# Mutations in a minibinder against a Burkholderiales PIN domain-containing protein

The target is a PIN domain-containing protein from Burkholderiales.

Target sequence: MNLQDTFVILDTCVLLKPRVSDVLMDLRAEKVFAAHWTENIDVEFLRNMQEVFGVSEAGAQNRLRAMKRRCPEWEVYMFSSDFSAVPKQVDAKDRHVAAAAIALRHAVDKDIEDDAPGASYDVILVTDNVKDLAKNQMAKLGVRVLRSGAFLNEVYTAEPEATTRAVLQAAKDLKTPPYTVAELLHALREQGATTLVAQMSKALAVKPVERERMPKATA

Starting binder: MKFDIRDTDSTLLDFFDSEEIADILLDYLNWLLNEDGEDAYIYNKKTGVAVKLTKDGELYFAKKK

A model of the two together, with the target as the first chain:
């Protein structure tokens, strides 16, 4: 699993979860996969940051910019043909996400024709809205649809040392207060990364521990 | 904006219907604080809730209504 054989679309719901997106950005920095999204996903991310979480536009833009610095070549361009290829079983609100993954599949297939005869490449749509994306129909188009936790389990199985480094680094990236590895492992287990967490907990001799969510309020 | 801090024992869950939303919100407060090196603020216009995280890790809540 590397930049040349594994290509992912990160859906808005995945990018919005810092405990998950920080790990994914550090995995990208380890060159375990190539990470991509679209301008449409940017718009959804900025809207949700402001409307759901109350982050200022400037704060939301700063977070988005920080993620883009970790993902060279993040942007996928979609064409009308990519939208036309979306299975009709995909919910209307998610059609642009499916189209992004199809566009990525097309771009990868063009590169395979030129450079890697007989090789097979993975194009993965990482999203927690799997039921809305017609997983079986997308698979017929060469796009695997995975939940973030299931994707992290596959990444750990393929690249356990790189994934361990990425998780350790992500725990340090939130500094006030920093996550412990035990707390980050607990959060990843809640996202369904059960294989990753079980094996890393054993390898590091660390037990997952729920982070204290809410410091005591004061006047 | 003017904050009205009336319940100092409140948690994020008292103001939000989802544990997941509250967790993400706290993560973004921490991230903002780390980026700016200053007390972090968010304000949700739909709920009217303001949240502050201080450098000392203290969490303050206000509801404007």
């Amino acid at each position: 699993m590397n930049l040349q054989d594994t290509f992912v679309i990160l859906d808005t719901c995945v990018l919005l979860k810092p405990r998950v997106s920080d790990v994914l950005m550090d995995l990208r920095a380890e060159k375990v996969f190539a990470a991509h999204w679209t301008e449409n996903i940017d718009v959804e991310f900025l809207r949700n940051m402001q409307e759901v979480f109350g982050v200022s536009e400037a704060g939301a833009q700063n977070r988005l910019r920080a993620m883009k610095r970790r993902c060279p070549e993040w942007e996928v361009y979609m064409f009308s043909s990519d939208f036309s290829a979306v299975p009709k079983q995909v919910d209307a609100k998610d059609r642009h996400v499916a189209a992004a993954a199809i566009a990525l599949r097309h771009a990868v297939d063009k590169d395979i024709e030129d450079d890697a005869p007989g090789a097979s490449y993975d194009v993965i749509l990482v999203t927690d809205n799997v039921k809305d994306l017609a997983k079986n129909q997308m698979a017929k188009l060469g796009v695997r649809v995975l939940r973030s936790g299931a994707f992290l389990n596959e990444v750990y199985t393929a690249e356990p040392e790189a994934t361990t480094r990425a998780v350790l680094q992500a725990a340090k990236d939130l500094k006030t207060p920093p996550y412990t590895v035990a707390e980050l492992l607990h959060a990843l287990r809640e996202q369904g990364a059960t294989t990753l967490v079980a094996q890393m907990s054993k390898a590091l001799a660390v037990k997952p521990v729920e982070r204290e969510r809410m410091p005591k309020a004061t006047a | 904006m003017k904050f009205d801090i009336r319940d100092t024992d409140s948690t994020l869950l008292d103001f939000f219907d989802s544990e997941e939303i509250a967790d993400i919100l706290l993560d973004y407060l921490n991230w903002l604080l780390n980026e700016d090196g200053e007390d972090a603020y968010i304000y949700n216009k739909k709920t009217g809730v303001a949240v502050k995280l201080t450098k000392d890790g203290e969490l303050y809540f206000a509801k404007k209504k």

All structures and binding outcomes here are computational predictions, not measurements.

## 1. L25M + G57A

Binder Leu25, in the helix, rests against target Phe53; Gly57, in the third strand, has no stable target contact. With L25M + G57A, predicted binding drops sharply, and the starting binder remains the working design. No reliable pose emerges, so the loss cannot be assigned to either mutation.

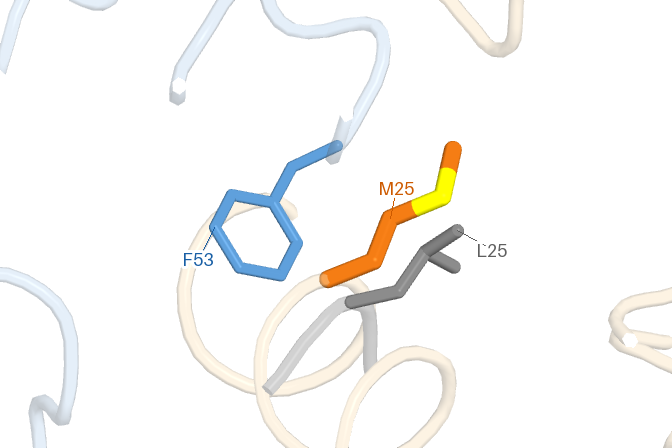
L25M beside target Phe53, with the old side chain gray, the new one orange and target residues blue. In every panel, a dashed line is a polar contact in that particular model; the discussion ignores those that don't recur across predictions.

## 2. Y28V + K55H

Binder Tyr28, in the helix, hydrogen-bonds to the target's Leu16 backbone and contacts its Pro18, Met49, Val55 and Arg63; loop Lys55 grazes target Thr176. In silico, affinity falls far below that of the working design. The variant cannot be placed confidently. Valine lacks tyrosine's reach and hydroxyl, a plausible cause, although K55H may contribute.

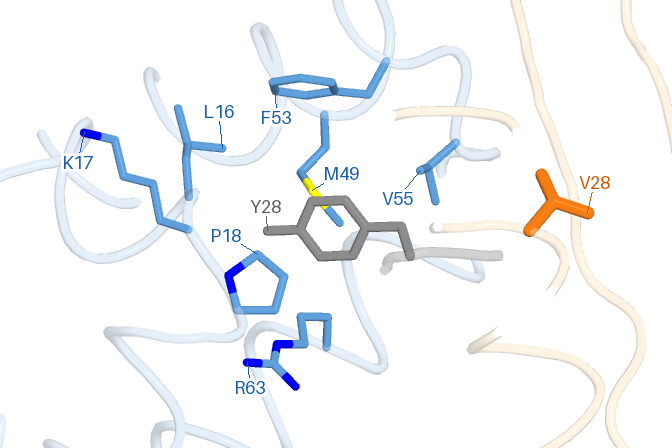
Y28V overlaid on the earlier pose, near target Leu16, Pro18, Met49 and Arg63.

## 3. I5V + T8S + I24Y + W31T

In the binder helix, Ile24 contacts target Phe53, and Trp31 lies against target Asn62 and Arg63. Loop Ile5 has no stable partner, and Thr8 brushes target Ala217. These mutations produce much weaker predicted binding and are dropped. The pose is uncertain; crowding at position 24 or loss of the tryptophan ring could be responsible.

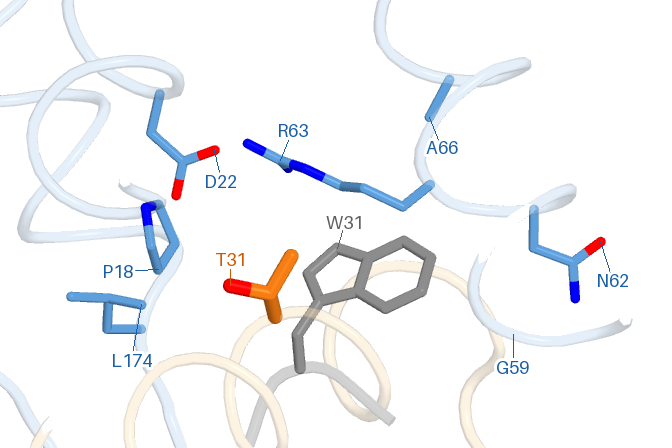
W31T near target Asn62, Arg63 and Ala66.

## 4. T8I + N34W

Binder Thr8 lies at the edge of target Ala217, while helical Asn34 contacts target Lys175 and hydrogen-bonds to Thr176. When T8I + N34W enters the working design, modelled binding declines, so neither is kept. No dependable pose results. Tryptophan may fit poorly where a small amide bonds, but its effect is not isolated.

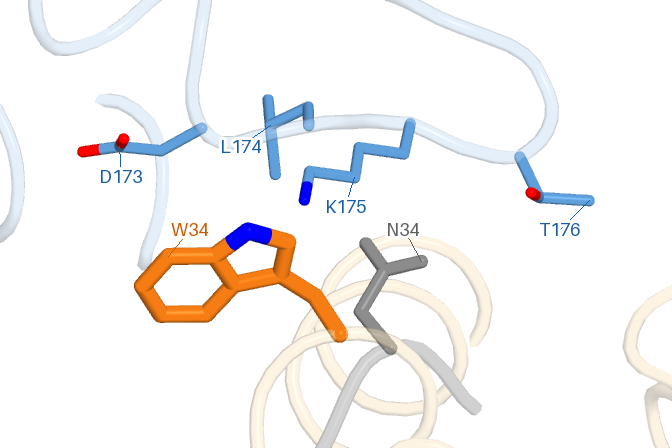
N34W beside target Asp173, Leu174, Lys175 and Thr176.

## 5. D9W

Binder Asp9 sits in a loop without lasting target contact. With D9W, binding holds steady in the model, and the mutation is not retained. Trp9 reaches target Arg213, a contact that apparently adds little.

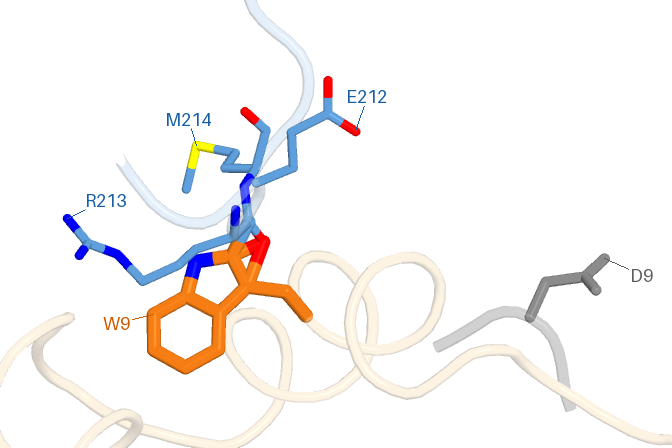
D9W near target Glu212, Arg213 and Met214, with the old binder overlaid on the new pose.

## 6. E20D + D23P + D27G + Y28R

Binder Glu20, Asp23 and Asp27 form salt bridges with target Lys17, Arg213 and Arg19, respectively, and Tyr28 sits by target Pro18 and Met49. Computed affinity falls far below that of the working design. No credible pose remains. Proline and glycine may destabilize the helix while removing acidic groups, and arginine probably suits the largely nonpolar tyrosine site poorly.

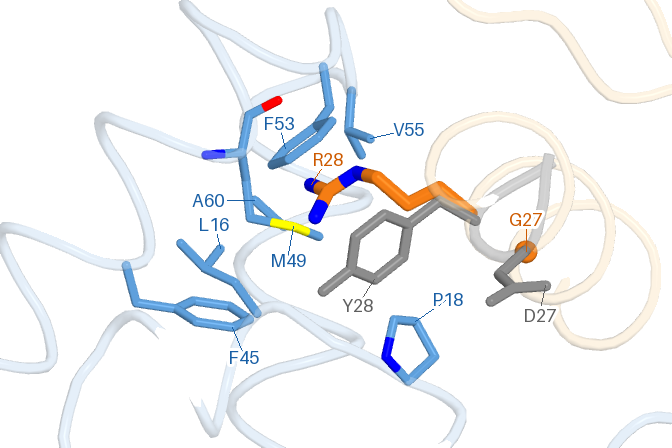
Y28R and D27G overlaid on the earlier pose, near target Leu16, Pro18, Met49 and Phe53.

## 7. S18T + N44R

Binder loop residue Ser18 has no stable target contact; Asn44, in the first strand, hydrogen-bonds to the backbone of target Val52. The pair produces tighter predicted binding and joins the working design. Arg44 keeps that bond and Thr18 gains no partner, so the contacts do not explain the improvement.

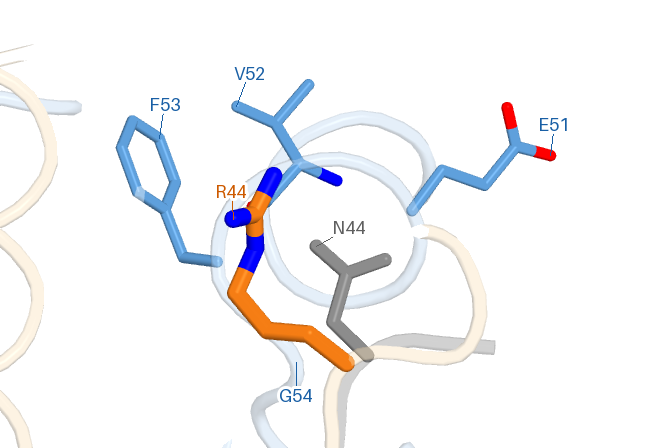
N44R beside target Glu51, Val52, Phe53 and Gly54.

## 8. N30I

Binder Asn30, in the helix, contacts target Leu174 and Thr176 and hydrogen-bonds to the backbone of Thr176 and Pro177. When N30I is introduced, predicted binding improves, and the mutation is carried forward.

Ile30 rests on target Leu174 and Pro177, suggesting that this loop favors nonpolar packing here over hydrogen bonding. Other changes may contribute: binder Leu26 and Asp27 engage target Arg211, and Tyr28 reaches target Phe53, while contacts with target Tyr179, Gly59 and Thr218 lapse.

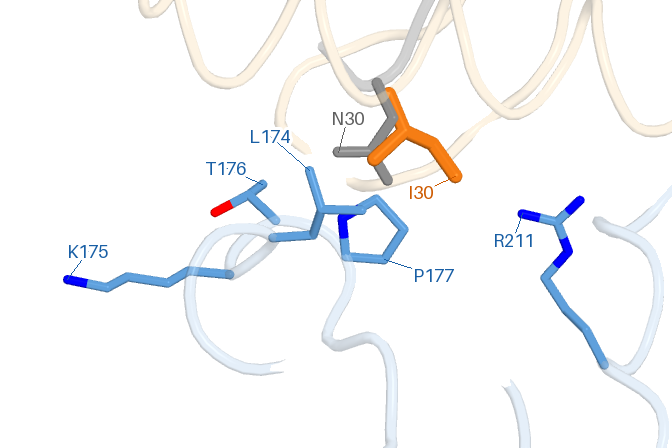
N30I beside target Leu174, Thr176 and Pro177.

## 9. R6Q + L25A

Binder loop residue Arg6 has no consistent target partner, and Leu25 contacts target Phe53. With R6Q + L25A, modelled binding rises, and both are kept.

Gln6 stays unengaged and Ala25 only grazes Phe53. Binder Ile21 gains contact with target Val52, while Arg44 loses its bond there and Asp23 loses a salt bridge to target Arg19. Bulk at position 25 seems dispensable, though neither mutation can be credited alone.

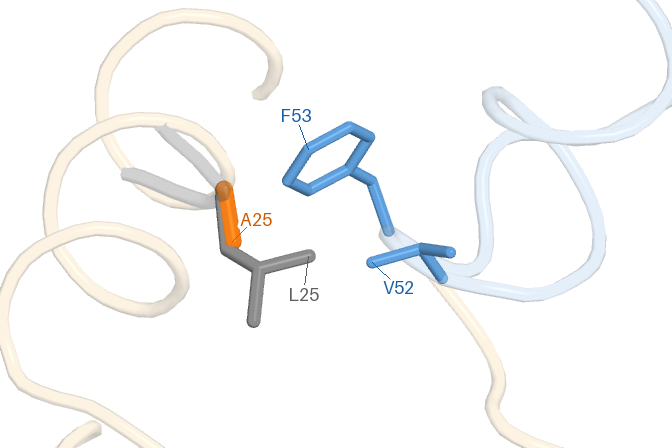
L25A near target Val52 and Phe53.

## 10. L13E

Binder Leu13 lies in a loop with no persistent target contact. In silico, L13E is on par with the working design and is set aside. Glu13 forms a salt bridge with target Arg213, whose benefit may be offset by the cost of desolvating the charges.

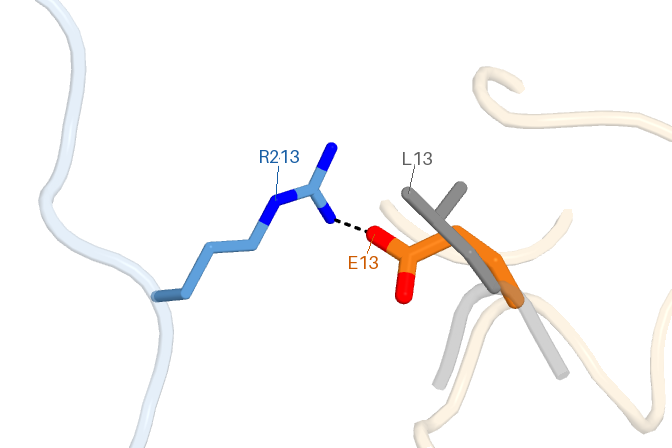
L13E beside target Arg213.

## 11. D36N

Binder Asp36, late in the helix, does not steadily engage the target. D36N leaves predicted binding essentially unaltered and is not adopted. Asn36 also lacks a partner, suggesting that this charge matters little.

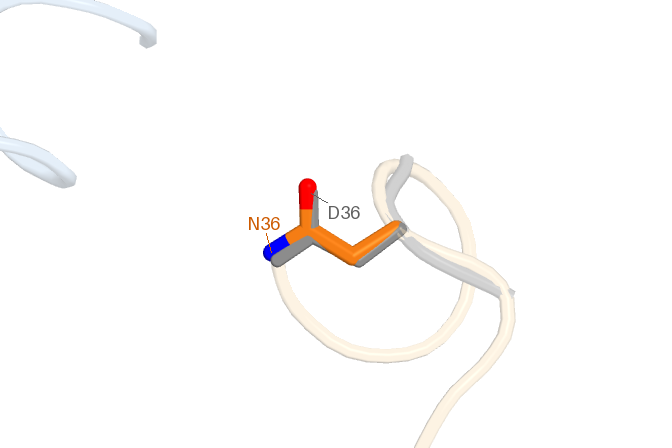
D36N, with no target residue near enough to draw.

## 12. I21M + L33Y + L53I + G57V

In the binder helix, Ile21 contacts target Val52 and Phe53, and Leu33 contacts target Thr176. In the strands, Leu53 brushes target Pro177 and Gly57 has no partner. When these mutations are introduced, computed binding declines steeply, and the working design stands.

The pose shifts: Met21 retains only Phe53, Tyr33 stays on Thr176, and Ile53 and Val57 have no stable contact. Both designs replacing Gly57 fare badly, hinting that the fold needs glycine's flexibility there, although neither isolates it.

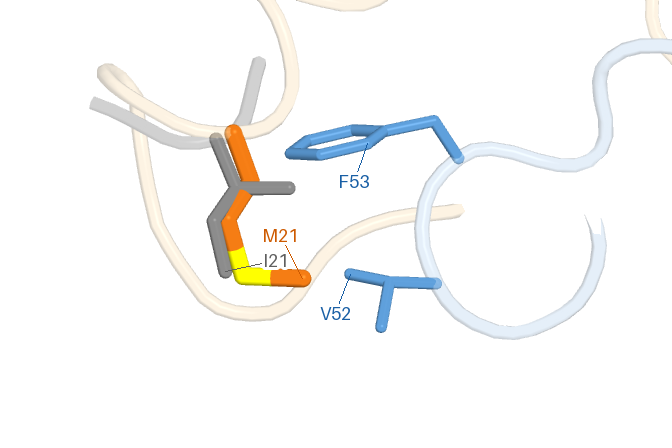
I21M beside target Val52 and Phe53.

## 13. D7P

Binder Asp7 is a loop residue without a regular target partner. With D7P, predicted binding holds steady, and the working design is unchanged. Pro7 is likewise unengaged; the loop apparently tolerates its rigidity.

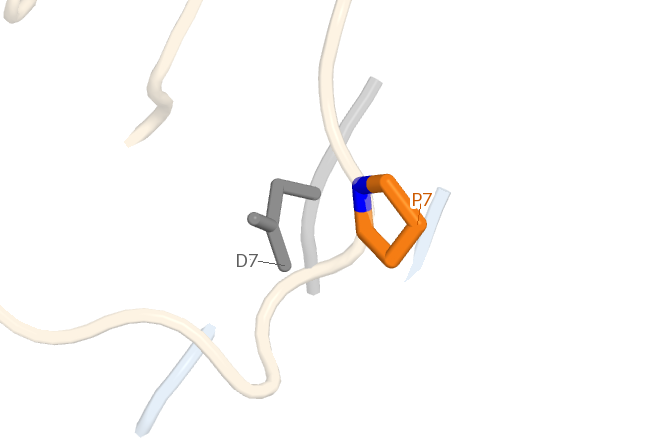
D7P, with no target residue within drawing range.

## 14. F16I + E20Y + L33Y + L59Y

Binder loop residue Phe16 contacts target Phe53, Glu20 pairs with target Lys17, Leu33 meets target Thr176, and third-strand Leu59 skims target Met214 and Lys216. Computed affinity roughly matches that of the working design, which is retained.

Tyr59 lies along target Met214 to Lys216, with backbone hydrogen bonds to Pro215 and Ala217, and Tyr33 keeps Thr176. However, Ile16 loses Phe53 and Tyr20 loses the salt bridge, so gains and losses may cancel.

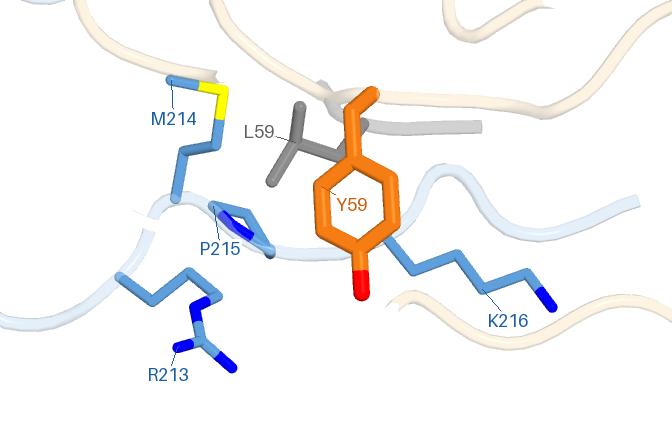
L59Y beside target Met214, Pro215 and Lys216.

## 15. I5K + T8E + S10L + I21N

In the binder's early loop, Ile5 grazes target Thr218, Thr8 contacts target Ala217, and Ser10 has no partner; helical Ile21 meets target Val52 and Phe53. The combination produces tighter predicted binding and becomes the working design.

Lys5, Glu8 and Leu10 make no stable contacts, and Asn21 keeps only Phe53. Binder Arg44 regains its bond to the target's Val52 backbone, which may help, but no single mutation can be credited.

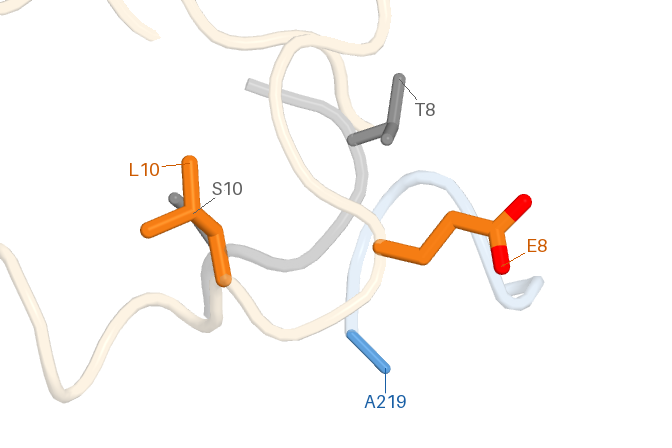
T8E and S10L near target Ala219, with the old binder overlaid on the new pose.

## 16. D27P + K55I + E58D + L59E

Binder Asp27 contacts target Pro18 and forms a salt bridge with Arg19. Binder Lys55 brushes target Thr176, Glu58 has no partner, and Leu59 rests on target Met214. When these mutations are introduced, modelled binding declines sharply, and all are discarded. The pose is unresolved. Proline removes the charge and probably distorts the helix, and glutamate may also suit Met214 poorly.

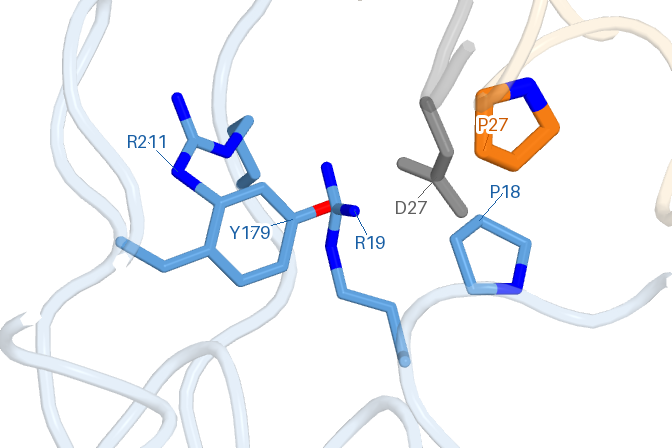
D27P near target Pro18, Arg19, Tyr179 and Arg211.

## 17. D9K + K55I

In the binder loops, Asp9 has no stable partner and Lys55 lightly touches target Thr176. With D9K + K55I, predicted binding stays level, and neither is kept. Lys9 remains unengaged and Ile55 still grazes Thr176, making K55I an unlikely main cause of the preceding loss.

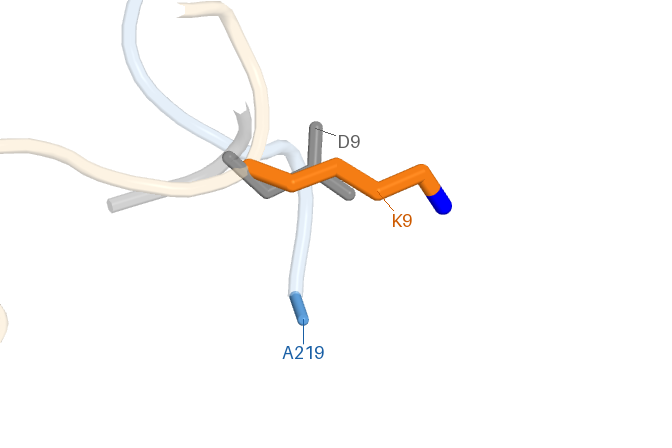
D9K near target Ala219.

## 18. D56E + K64L

Binder loop residues Asp56 and Lys64 lack steady target contacts. In silico, affinity falls far below that of the working design, which stands.

Neither new residue engages the target, yet the pose shifts. Binder Glu20, Tyr28 and Leu33 lose target Gln191, Phe53 and Thr176, respectively, while other helix contacts form. An indirect effect on the turn beside Gly57 is possible, but the contacts do not establish a cause.

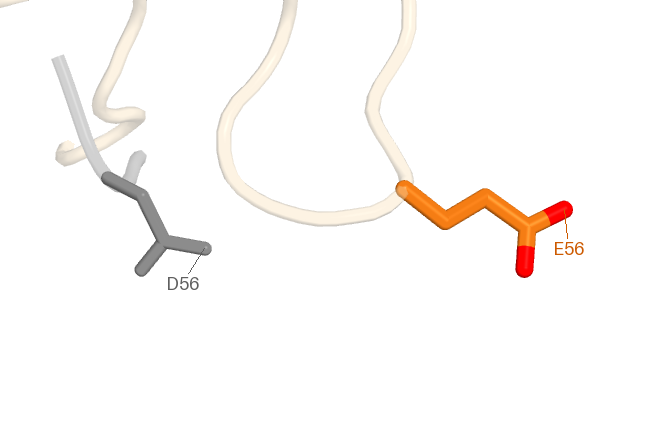
D56E, with the old binder overlaid on the new pose and no target residue close enough to draw.

## Final design and target preferences

Design 15 is the overall best, with predicted binding far better than at the start and a confidently modelled interface. It carries I5K + R6Q + T8E + S10L + S18T + I21N + L25A + N30I + N44R.

Final binder: MKFDKQDEDLTLLDFFDTEENADIALDYLIWLLNEDGEDAYIYRKKTGVAVKLTKDGELYFAKKK

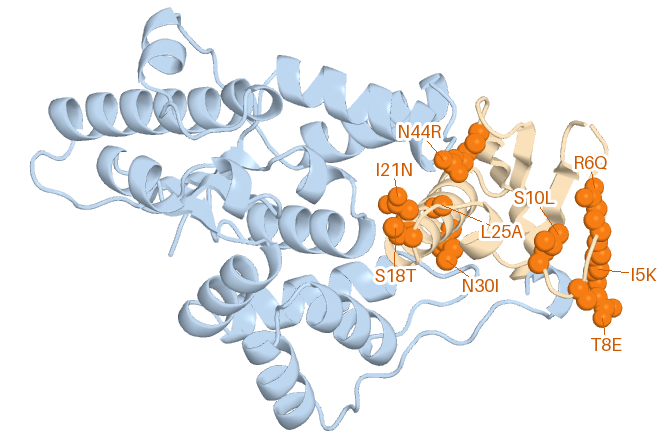
The final complex, with the target pale blue, the binder pale orange and side chains that differ from the start as orange spheres.

The predictions favor an intact binder helix with acidic Glu20 and Asp27 facing target Lys17 and Arg19. Its packing comes from aliphatic Ile24 on target Phe53, Trp31 against target Asn62 and Arg63, and Tyr28, whose ring meets a largely nonpolar patch and which hydrogen-bonds to the target's Leu16 backbone. Evidence for each comes from combined mutations.

The clearest individual preference is for nonpolar Ile30 against target Leu174 and Pro177, with binder Leu33 and the small amide of Asn34 engaging the same loop. In the strands, Ile42 packs against target Gly54 and Val55, Tyr43 and Arg44 hydrogen-bond to the target backbone, and nonpolar Leu59 meets target Met214. Positions 21 and 25 accommodate asparagine and alanine.

The predictions argue against proline or glycine within the helix, against replacing its aromatic residues and, more tentatively, against altering binder Asp56 or Gly57. The binder's early loop tolerates varied side chains, but adding contacts from it to target Arg213 brings no clear predicted gain.